Biochemist: The target is an anti-anti-sigma factor from Novispirillum itersonii, possibly a single domain of it, and the binder is an antibody Fv.

Target sequence: MDYTVTSSGDTRTASLKGRLTFQEQRLFRTLIEDMFSEAAARYVIDLKQVEYIDSSGLGMLLIARKRAQQAKAVIALTNVPANARETFTTARFEDLFEISG

Starting Fv: VH: DVQLQESGPSLVKPSQTLSLTCSVTGDVFFYVVWSWIRKFPGNRLEYMGYVLGDVITLYNPSLKSRISITRDTSKNQYYLDLNSVTTEDTATYYCANVGSGYWGQGTLVTVSA VL: DIVLTQSPATLSVTPGNSVSLSCRASQSVGIFLHWYQQKSHESPRLLIKYADELESGIPSRFRGRGRGTRFRLSINSVETEDFGMYFCQQHNLKPLTFGGGTKLEIK

Here is the predicted structure of the unmutated complex.
Amino acid sequence: MDYTVTSSGDTRTASLKGRLTFQEQRLFRTLIEDMFSEAAARYVIDLKQVEYIDSSGLGMLLIARKRAQQAKAVIALTNVPANARETFTTARFEDLFEISG
Amino acid sequence: DVQLQESGPSLVKPSQTLSLTCSVTGDVFFYVVWSWIRKFPGNRLEYMGYVLGDVITLYNPSLKSRISITRDTSKNQYYLDLNSVTTEDTATYYCANVGSGYWGQGTLVTVSA
Amino acid sequence: DIVLTQSPATLSVTPGNSVSLSCRASQSVGIFLHWYQQKSHESPRLLIKYADELESGIPSRFRGRGRGTRFRLSINSVETEDFGMYFCQQHNLKPLTFGGGTKLEIK
């Protein structure tokens, strides 16, 4: 997994590439620290280039949500992969994240 | 790394509730899917349910009316309650982290009059 | 639920020979098929993840292949420590299921 973090206005966006599975937990920890190193009103995780996501990956997204809640900020997901959309619906992610794309 | 250990009674009477504890030690920060799995006599494995990111609990539909998985995050403990057990619930019960492949050692629970 | 059918139920082999174990899914699981080994008195041990990815610390004599509904686990030149139960498992976020297992035993 690779990632970049960018800021624009009150928004910080983490763009992920590759897979979001258990093997990426250490890099995901680094991503979270980077993403939340600056205050923002809105945090976005862009999944456009994510090829594989499993239940461990969804759990990691929930950790990011917890950090955004602690910062009293909005958490959003964009470009959810087609192969994960049914799973996101079953887990009711639209109740937990703002979802677009 | 993490370590998982199941604990609870080894003998439960029919119609009672089976209650087990999974104690987790180590760096648990991104170990985010905690599950209960059982192995029946005859080596059949069945997943029972899991907790996702400490927010969502999902159950095997065949157990949904009888199962409860709860947690105490301050103690890193996950609890399994299985209500109204019968002799068919005799199995070795494991807690496991899905994704990492880490399992506890398992605890045999016998349901017998 | 997705049913995983493993065959054969029991496989007797002399150490040094190679074997292949089968797992078939009742509907496509894509690459989300994993293989576990379980020896007596031990917890299941993850061998292969995502159909063909060898878990760290697992000997290279183990190899997985397959996609969709048909999967195989191969053990090249079986060693005495390889005897035991082998399970396939599927999981994305649908209810996790296991195959019935293949017992690998010494001939």

What does the site look like?

Structural biologist: The target offers a largely hydrophobic helical surface, including Leu58, Leu62, Ile63 and Phe93, beside loops bearing Phe22, Tyr52 and Asp54. All the structures and outcomes here are computed, and none is measured. Numbering is sequential along each chain. I call antibody residues heavy or light; all others belong to the target.

Biochemist: How does heavy p.Tyr31Gly/p.Leu52Gly compare with the start?

Structural biologist: It is predicted to bind far worse. Heavy Tyr31 lies against Phe22 and hydrogen-bonds to Gln25, while heavy Leu52 covers Ser55, Leu58, Gly59 and Leu62. The glycine variant has no reliable pose, plausibly because both side chains are gone.

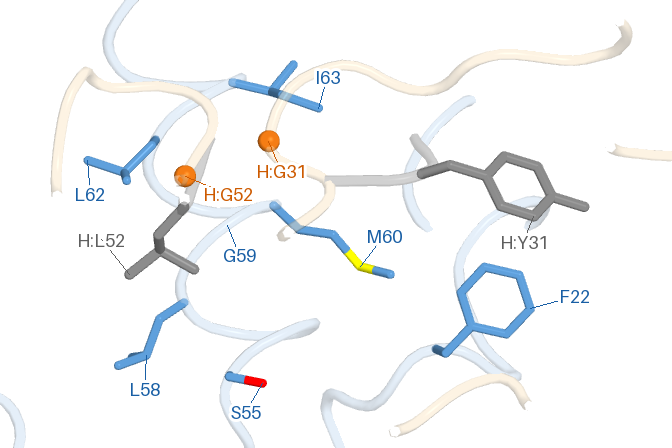
Heavy p.Tyr31Gly/p.Leu52Gly overlaid on the earlier pose near Phe22, Leu58 and Leu62, with old side chains gray, new ones orange and target residues blue. Each close-up shows one of several predicted models, with close polar atoms joined by dashes; only those that persist from model to model count as bonds in the text.

Biochemist: And heavy p.Leu52Met with light p.Lys49Leu?

Structural biologist: Predicted affinity decreases. Heavy Met52 keeps the hydrophobic contacts but loses Ser55, and light Leu49 only grazes Gln23, where the longer lysine rests. Either loss could matter.

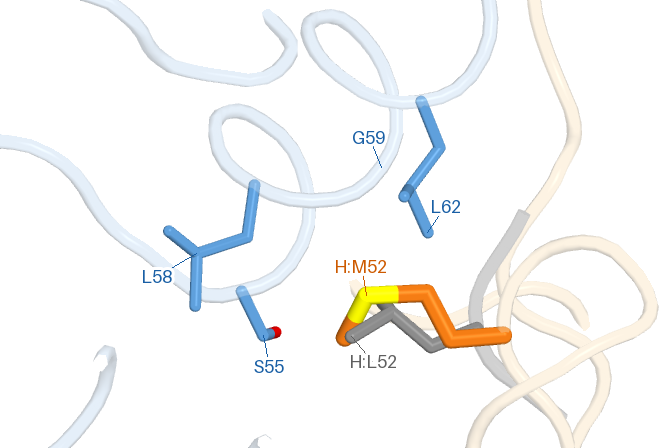
Heavy p.Leu52Met beside Ser55, Leu58, Gly59 and Leu62.

Biochemist: What about heavy p.Phe30Met/p.Gly99Arg with light p.Tyr50Phe?

Structural biologist: That is predicted to weaken binding greatly. Its pose is uncertain, so I can only infer why. Heavy Phe30 gives up its ring against Gln25, Phe28, Arg29 and Ile63, arginine may crowd Phe22 and Ser56, and light Phe50 lacks the hydroxyl that bonds to Asp54.

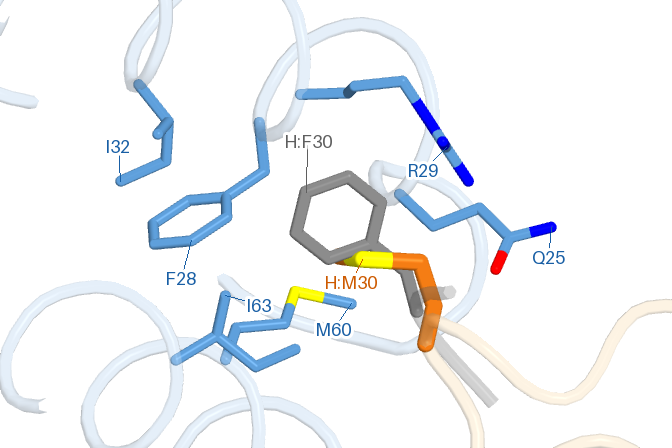
Heavy p.Phe30Met near Gln25, Phe28, Arg29 and Ile63.

Biochemist: Heavy p.Val55Ala/p.Ile56Phe with light p.Leu93Tyr?

Structural biologist: Predicted affinity decreases sharply, with no dependable pose. Heavy Val55 is marginal, but heavy Ile56 nestles against Ala91, Phe93 and Leu96, and light Leu93 against Leu58 and Thr87. Rings may be too bulky there.

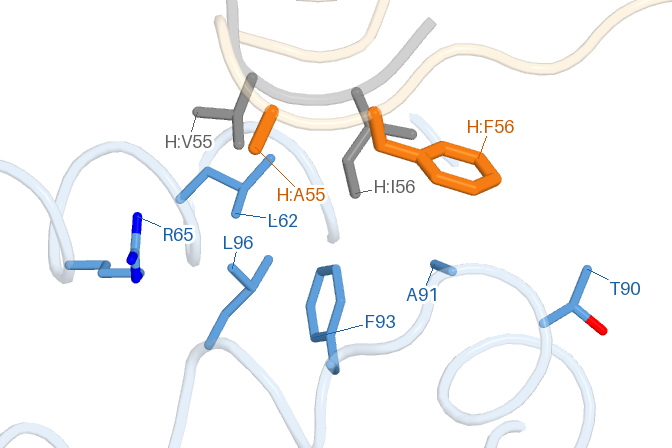
Heavy p.Val55Ala/p.Ile56Phe near Leu62, Ala91, Phe93 and Leu96.

Biochemist: What does heavy p.Leu52Phe with light p.Tyr50Ser do?

Structural biologist: It is predicted to diminish binding severely, and its placement is again unclear. Phenylalanine may not fit leucine's space over Gly59, and serine is probably too short to replace light Tyr50 against Thr21 and Asp54.

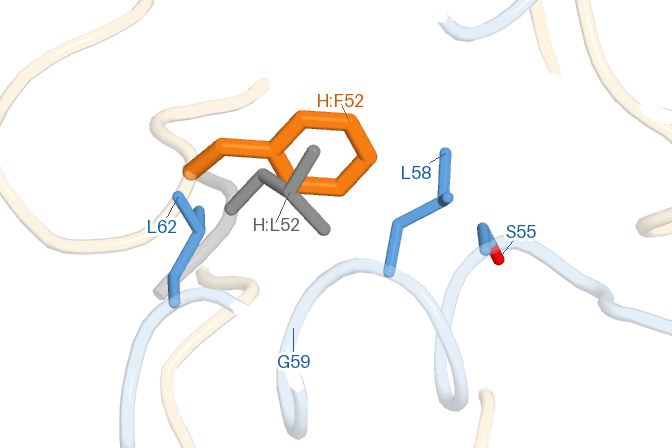
Heavy p.Leu52Phe beside Ser55, Leu58, Gly59 and Leu62.

Biochemist: Take heavy p.Gly99Asn with light p.Phe32Leu/p.Glu53Thr.

Structural biologist: This is predicted to strengthen binding, and becomes the working design. Heavy Asn99 hydrogen-bonds to Ser55 and Ser56, where glycine offers almost nothing. Light Leu32 trades Tyr52 for Asp54, and light Thr53 gives up a salt bridge to Arg19. An amide suits those serines, though no mutation is isolated.

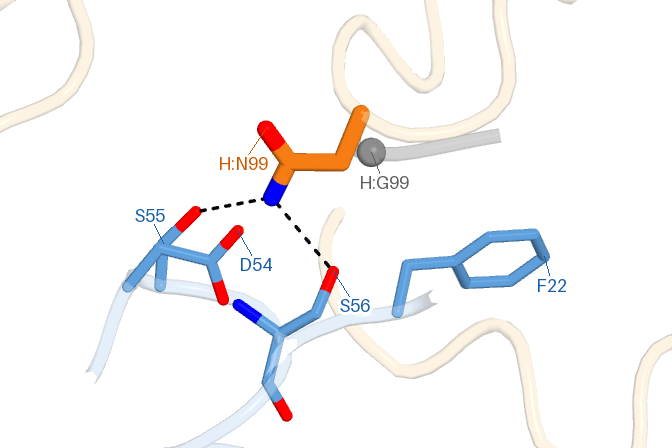
Heavy p.Gly99Asn among Phe22, Asp54, Ser55 and Ser56.

Biochemist: On that background, heavy p.Gly53Ile with light p.Gly30Tyr?

Structural biologist: Predicted affinity increases, so both join the working design. Each glycine only skims the target, whereas heavy Ile53 packs against Leu62 and light Tyr30 against Tyr52 and Asn83. The added packing seems to outweigh a lost hydrogen bond between light Arg67 and Tyr52.

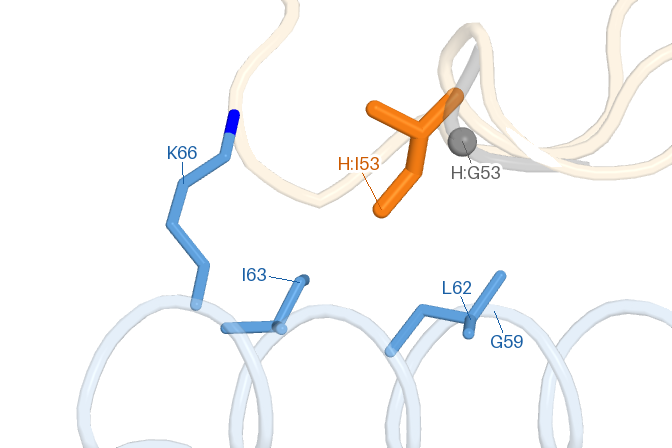
Heavy p.Gly53Ile near Gly59, Leu62, Ile63 and Lys66.

Biochemist: How does heavy p.Val32His/p.Leu52Gln fare?

Structural biologist: It is predicted to bind much worse. Heavy His32 loses valine's contact with Ile63. Heavy Gln52 bonds to the Ser55 backbone but leaves Leu58 and Leu62. Polar groups are probably a poor exchange on this greasy helix.

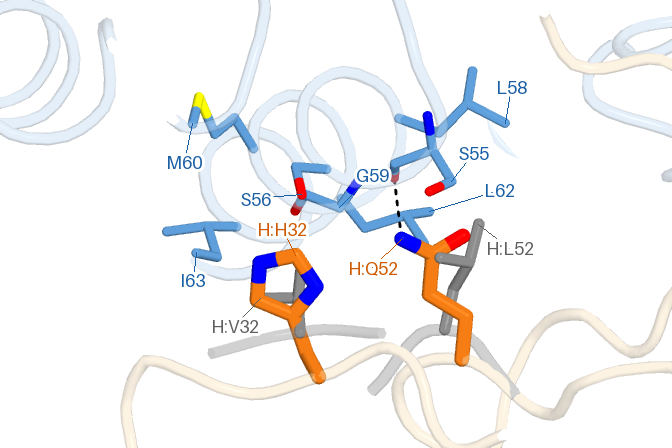
Heavy p.Val32His/p.Leu52Gln facing Ser55, Leu58, Gly59, Leu62 and Ile63.

Biochemist: And heavy p.Ile56Leu/p.Ser100Phe with light p.Tyr30Leu?

Structural biologist: Together they are predicted to weaken binding substantially. Heavy Leu56 keeps Ala91 and Phe93 but misses Leu62 and Leu96, hinting that isoleucine's shape matters. Heavy Phe100 and light Leu30 retain their partners, although light Leu32 slips off Asp54.

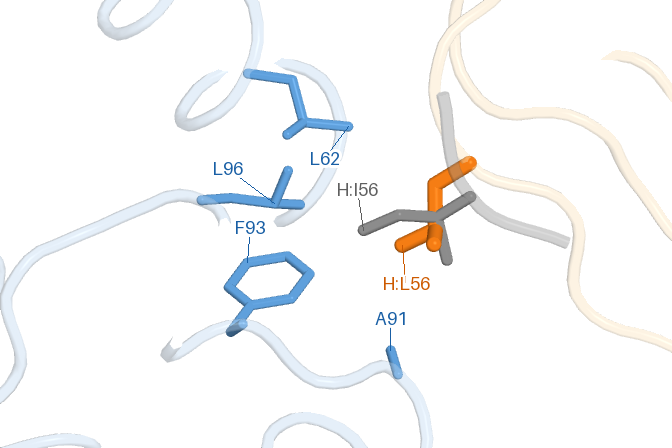
Heavy p.Ile56Leu beside Leu62, Ala91, Phe93 and Leu96.

Biochemist: What happens with heavy p.Val32Pro and light p.Leu32Phe?

Structural biologist: The pair is predicted to diminish binding. Heavy Pro32 keeps Gly59 but loses Ser56 and Ile63. The restored light Phe32 swaps Asp54 for Thr21, while light Tyr30 leaves Asn83 and light Ile31 leaves Tyr52. Both loops appear less well seated.

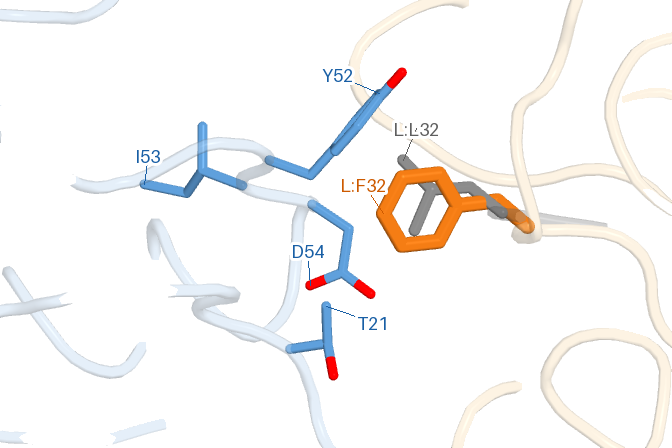
Light p.Leu32Phe near Thr21, Tyr52, Ile53 and Asp54.

Biochemist: Heavy p.Leu58Lys with light p.Thr53Gly/p.Lys94Ser?

Structural biologist: Predicted affinity decreases steeply. Heavy Lys58 exchanges packing on Thr87 and Ala91 for a hydrogen bond to the Thr90 backbone, perhaps a poor use of a charge. Both light positions lose their faint contacts, and light Asn92 no longer bonds to Asn83.

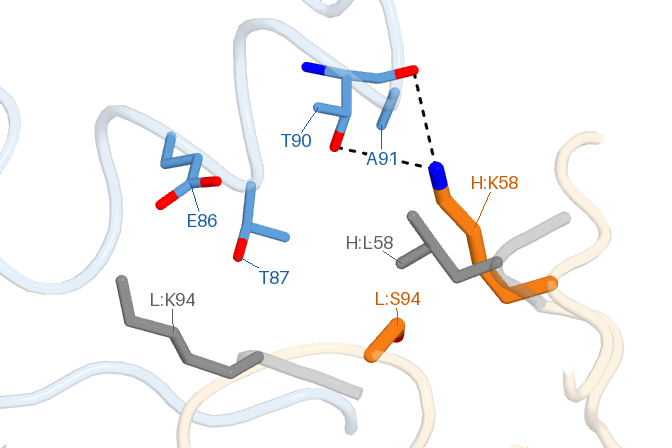
Heavy p.Leu58Lys and light p.Lys94Ser near Glu86, Thr87, Thr90 and Ala91.

Biochemist: What of heavy p.Val33Ala with light p.Ile31Lys/p.Lys94Thr?

Structural biologist: They are predicted to boost binding, and enter the working design. Their own contacts don't explain it: heavy Ala33 retreats from Ser55 and Ser56, light Lys31 from Arg19 and Tyr52, and light Thr94 stays peripheral. Neighbours may settle better, since heavy Tyr50 now hydrogen-bonds to Ser55 and heavy Asn99 meets Asp54.

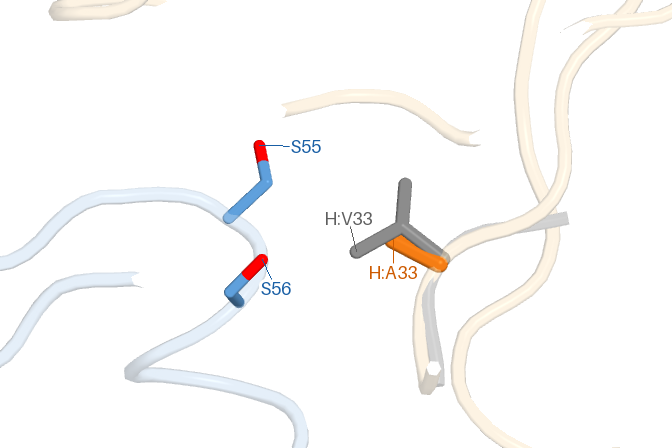
Heavy p.Val33Ala beside Ser55 and Ser56.

Biochemist: Then heavy p.Phe29Ser/p.Phe30Asp with light p.Thr94Ser?

Structural biologist: Predicted affinity is essentially unchanged, so the working design stays. Heavy Ser29 lets go of Arg29. Heavy Asp30 loses Arg26 and a backbone bond to Gln25, but forms a salt bridge with Arg29 that may compensate. Light Ser94, like threonine, just brushes Thr87.

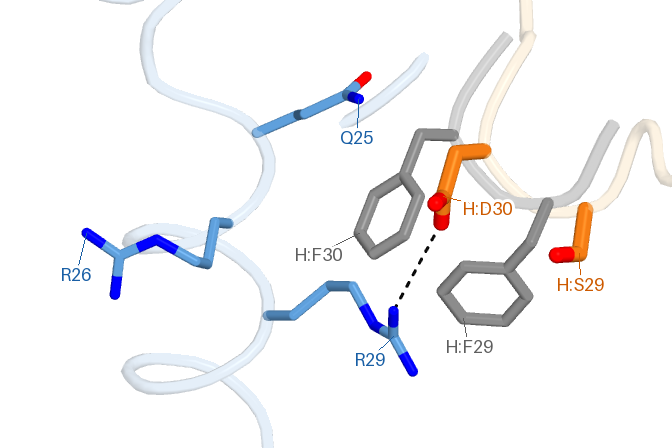
Heavy p.Phe29Ser/p.Phe30Asp facing Gln25, Arg26 and Arg29.

Biochemist: And heavy p.Phe30Asp/p.Tyr31Phe with light p.Thr94Ser?

Structural biologist: It is predicted to bind about equally well. Heavy Asp30 now scarcely reaches the target, while heavy Phe31 extends beyond Phe22 to Gln25, Ser56, Gly59 and Met60. Heavy Val32 leaves Ser56 and Gly59, so the loop seems to rearrange without net gain.

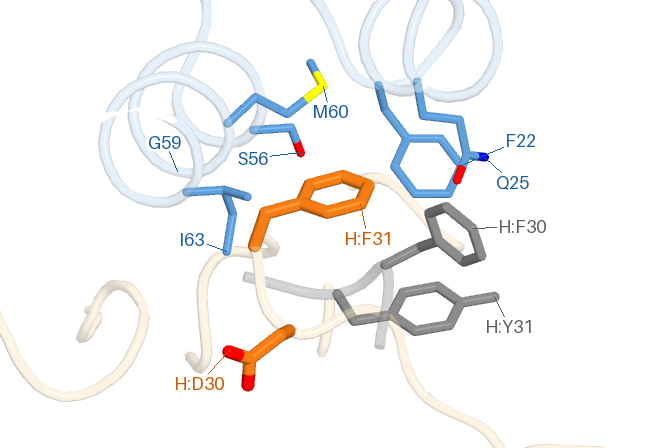
Heavy p.Phe30Asp/p.Tyr31Phe near Phe22, Gln25, Gly59 and Met60, with the old binder overlaid on the new pose.

Biochemist: Consider heavy p.Phe30Tyr/p.Leu52Ile with light p.Tyr30Asp.

Structural biologist: That is predicted to bind far worse. Heavy Tyr30 adds a hydrogen bond to Arg26 and heavy Ile52 keeps leucine's partners, but light Asp30 loses Asn83, and heavy Ile56 pulls away from Ala91 and Leu96. The lost packing may be responsible.

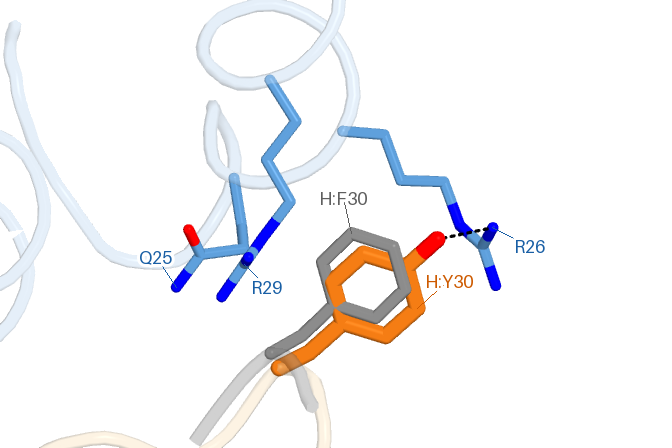
Heavy p.Phe30Tyr beside Gln25, Arg26 and Arg29.

Biochemist: Heavy p.Phe30Val/p.Tyr31Trp with light p.Thr53Val?

Structural biologist: These are predicted to weaken binding. Heavy Val30 loses phenylalanine's hold on Gln25, Arg26 and Arg29, with no salt bridge in return. Heavy Trp31 still meets only Phe22, and light Val53 remains at the fringe of Gln23.

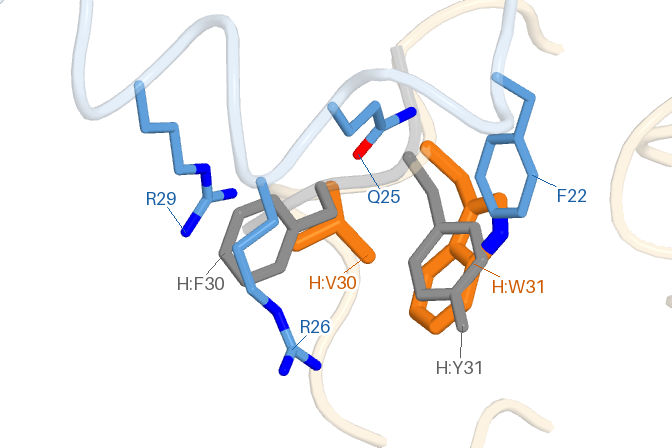
Heavy p.Phe30Val/p.Tyr31Trp near Phe22, Gln25, Arg26 and Arg29.

Biochemist: What about just heavy p.Tyr31Phe with light p.Thr94Ser?

Structural biologist: Predicted affinity decreases. Both keep their contacts, but the hydrogen bonds from heavy Phe30 to Gln25 and heavy Tyr50 to Ser55 disappear. The same pair breaks even alongside heavy Asp30, which may let heavy Phe31 find its broader footing.

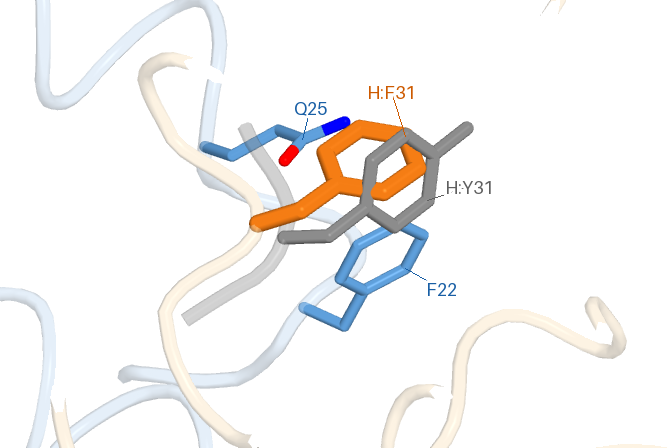
Heavy p.Tyr31Phe beside Phe22 and Gln25.

Biochemist: And heavy p.Val32Ala/p.Ala33Gly/p.Leu52Gln?

Structural biologist: The combination is predicted to diminish binding greatly. Heavy Ala32 loses Gly59 and Ile63, heavy Gly33 makes no lasting contact, and heavy Gln52 again bonds to the Ser55 backbone while abandoning Leu58. Too little nonpolar bulk probably remains against the helix.

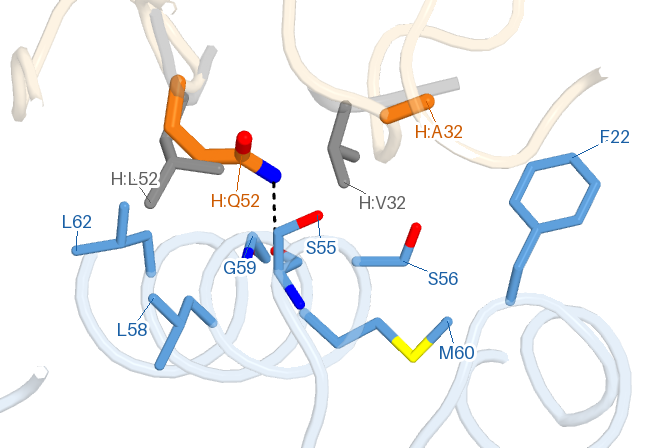
Heavy p.Val32Ala/p.Leu52Gln near Ser55, Ser56, Leu58, Gly59 and Leu62.

Biochemist: Which design comes out best?

Structural biologist: The working design, carrying heavy p.Val33Ala/p.Gly53Ile/p.Gly99Asn and light p.Gly30Tyr/p.Ile31Lys/p.Phe32Leu/p.Glu53Thr/p.Lys94Thr. It is predicted to bind far better than the start, with a confidently modelled interface.

Final Fv: VH: DVQLQESGPSLVKPSQTLSLTCSVTGDVFFYVAWSWIRKFPGNRLEYMGYVLIDVITLYNPSLKSRISITRDTSKNQYYLDLNSVTTEDTATYYCANVNSGYWGQGTLVTVSA VL: DIVLTQSPATLSVTPGNSVSLSCRASQSVYKLLHWYQQKSHESPRLLIKYADTLESGIPSRFRGRGRGTRFRLSINSVETEDFGMYFCQQHNLTPLTFGGGTKLEIK

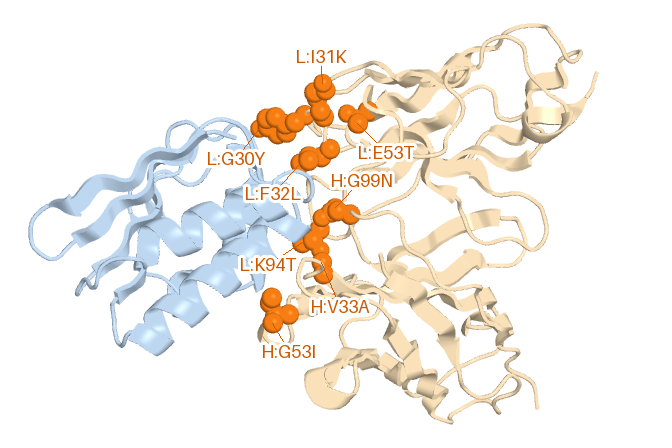
The whole final complex, with the target pale blue, the binder pale orange and side chains that differ from the start as orange spheres.

Biochemist: So what does this target want from a binder?

Structural biologist: The predictions favor aliphatic side chains on its helices: heavy Val32, Leu52 and Ile53 over the stretch from Ser56 to Ile63, heavy Ile56 against Phe93 and Leu96, and heavy Leu58 against Thr90 and Ala91. Around Asp54, Ser55 and Ser56 they favor neutral hydrogen bonders, namely heavy Asn99, heavy Tyr50 and light Tyr50, with small heavy Ala33 nearby. Rings suit the edges, with heavy Tyr31 on Phe22 and light Tyr30 on Tyr52 and Asn83. Heavy Phe30 covers Gln25 and Arg29, though aspartate can be tolerated there.

They disfavor shrinking the aliphatic core or making it polar, even for a new hydrogen bond. Every design replacing heavy Val32, Leu52, Ile56 or Leu58, or light Tyr50 or Tyr30, is predicted to bind worse. Those mutations always come with others, so each position's share remains an inference.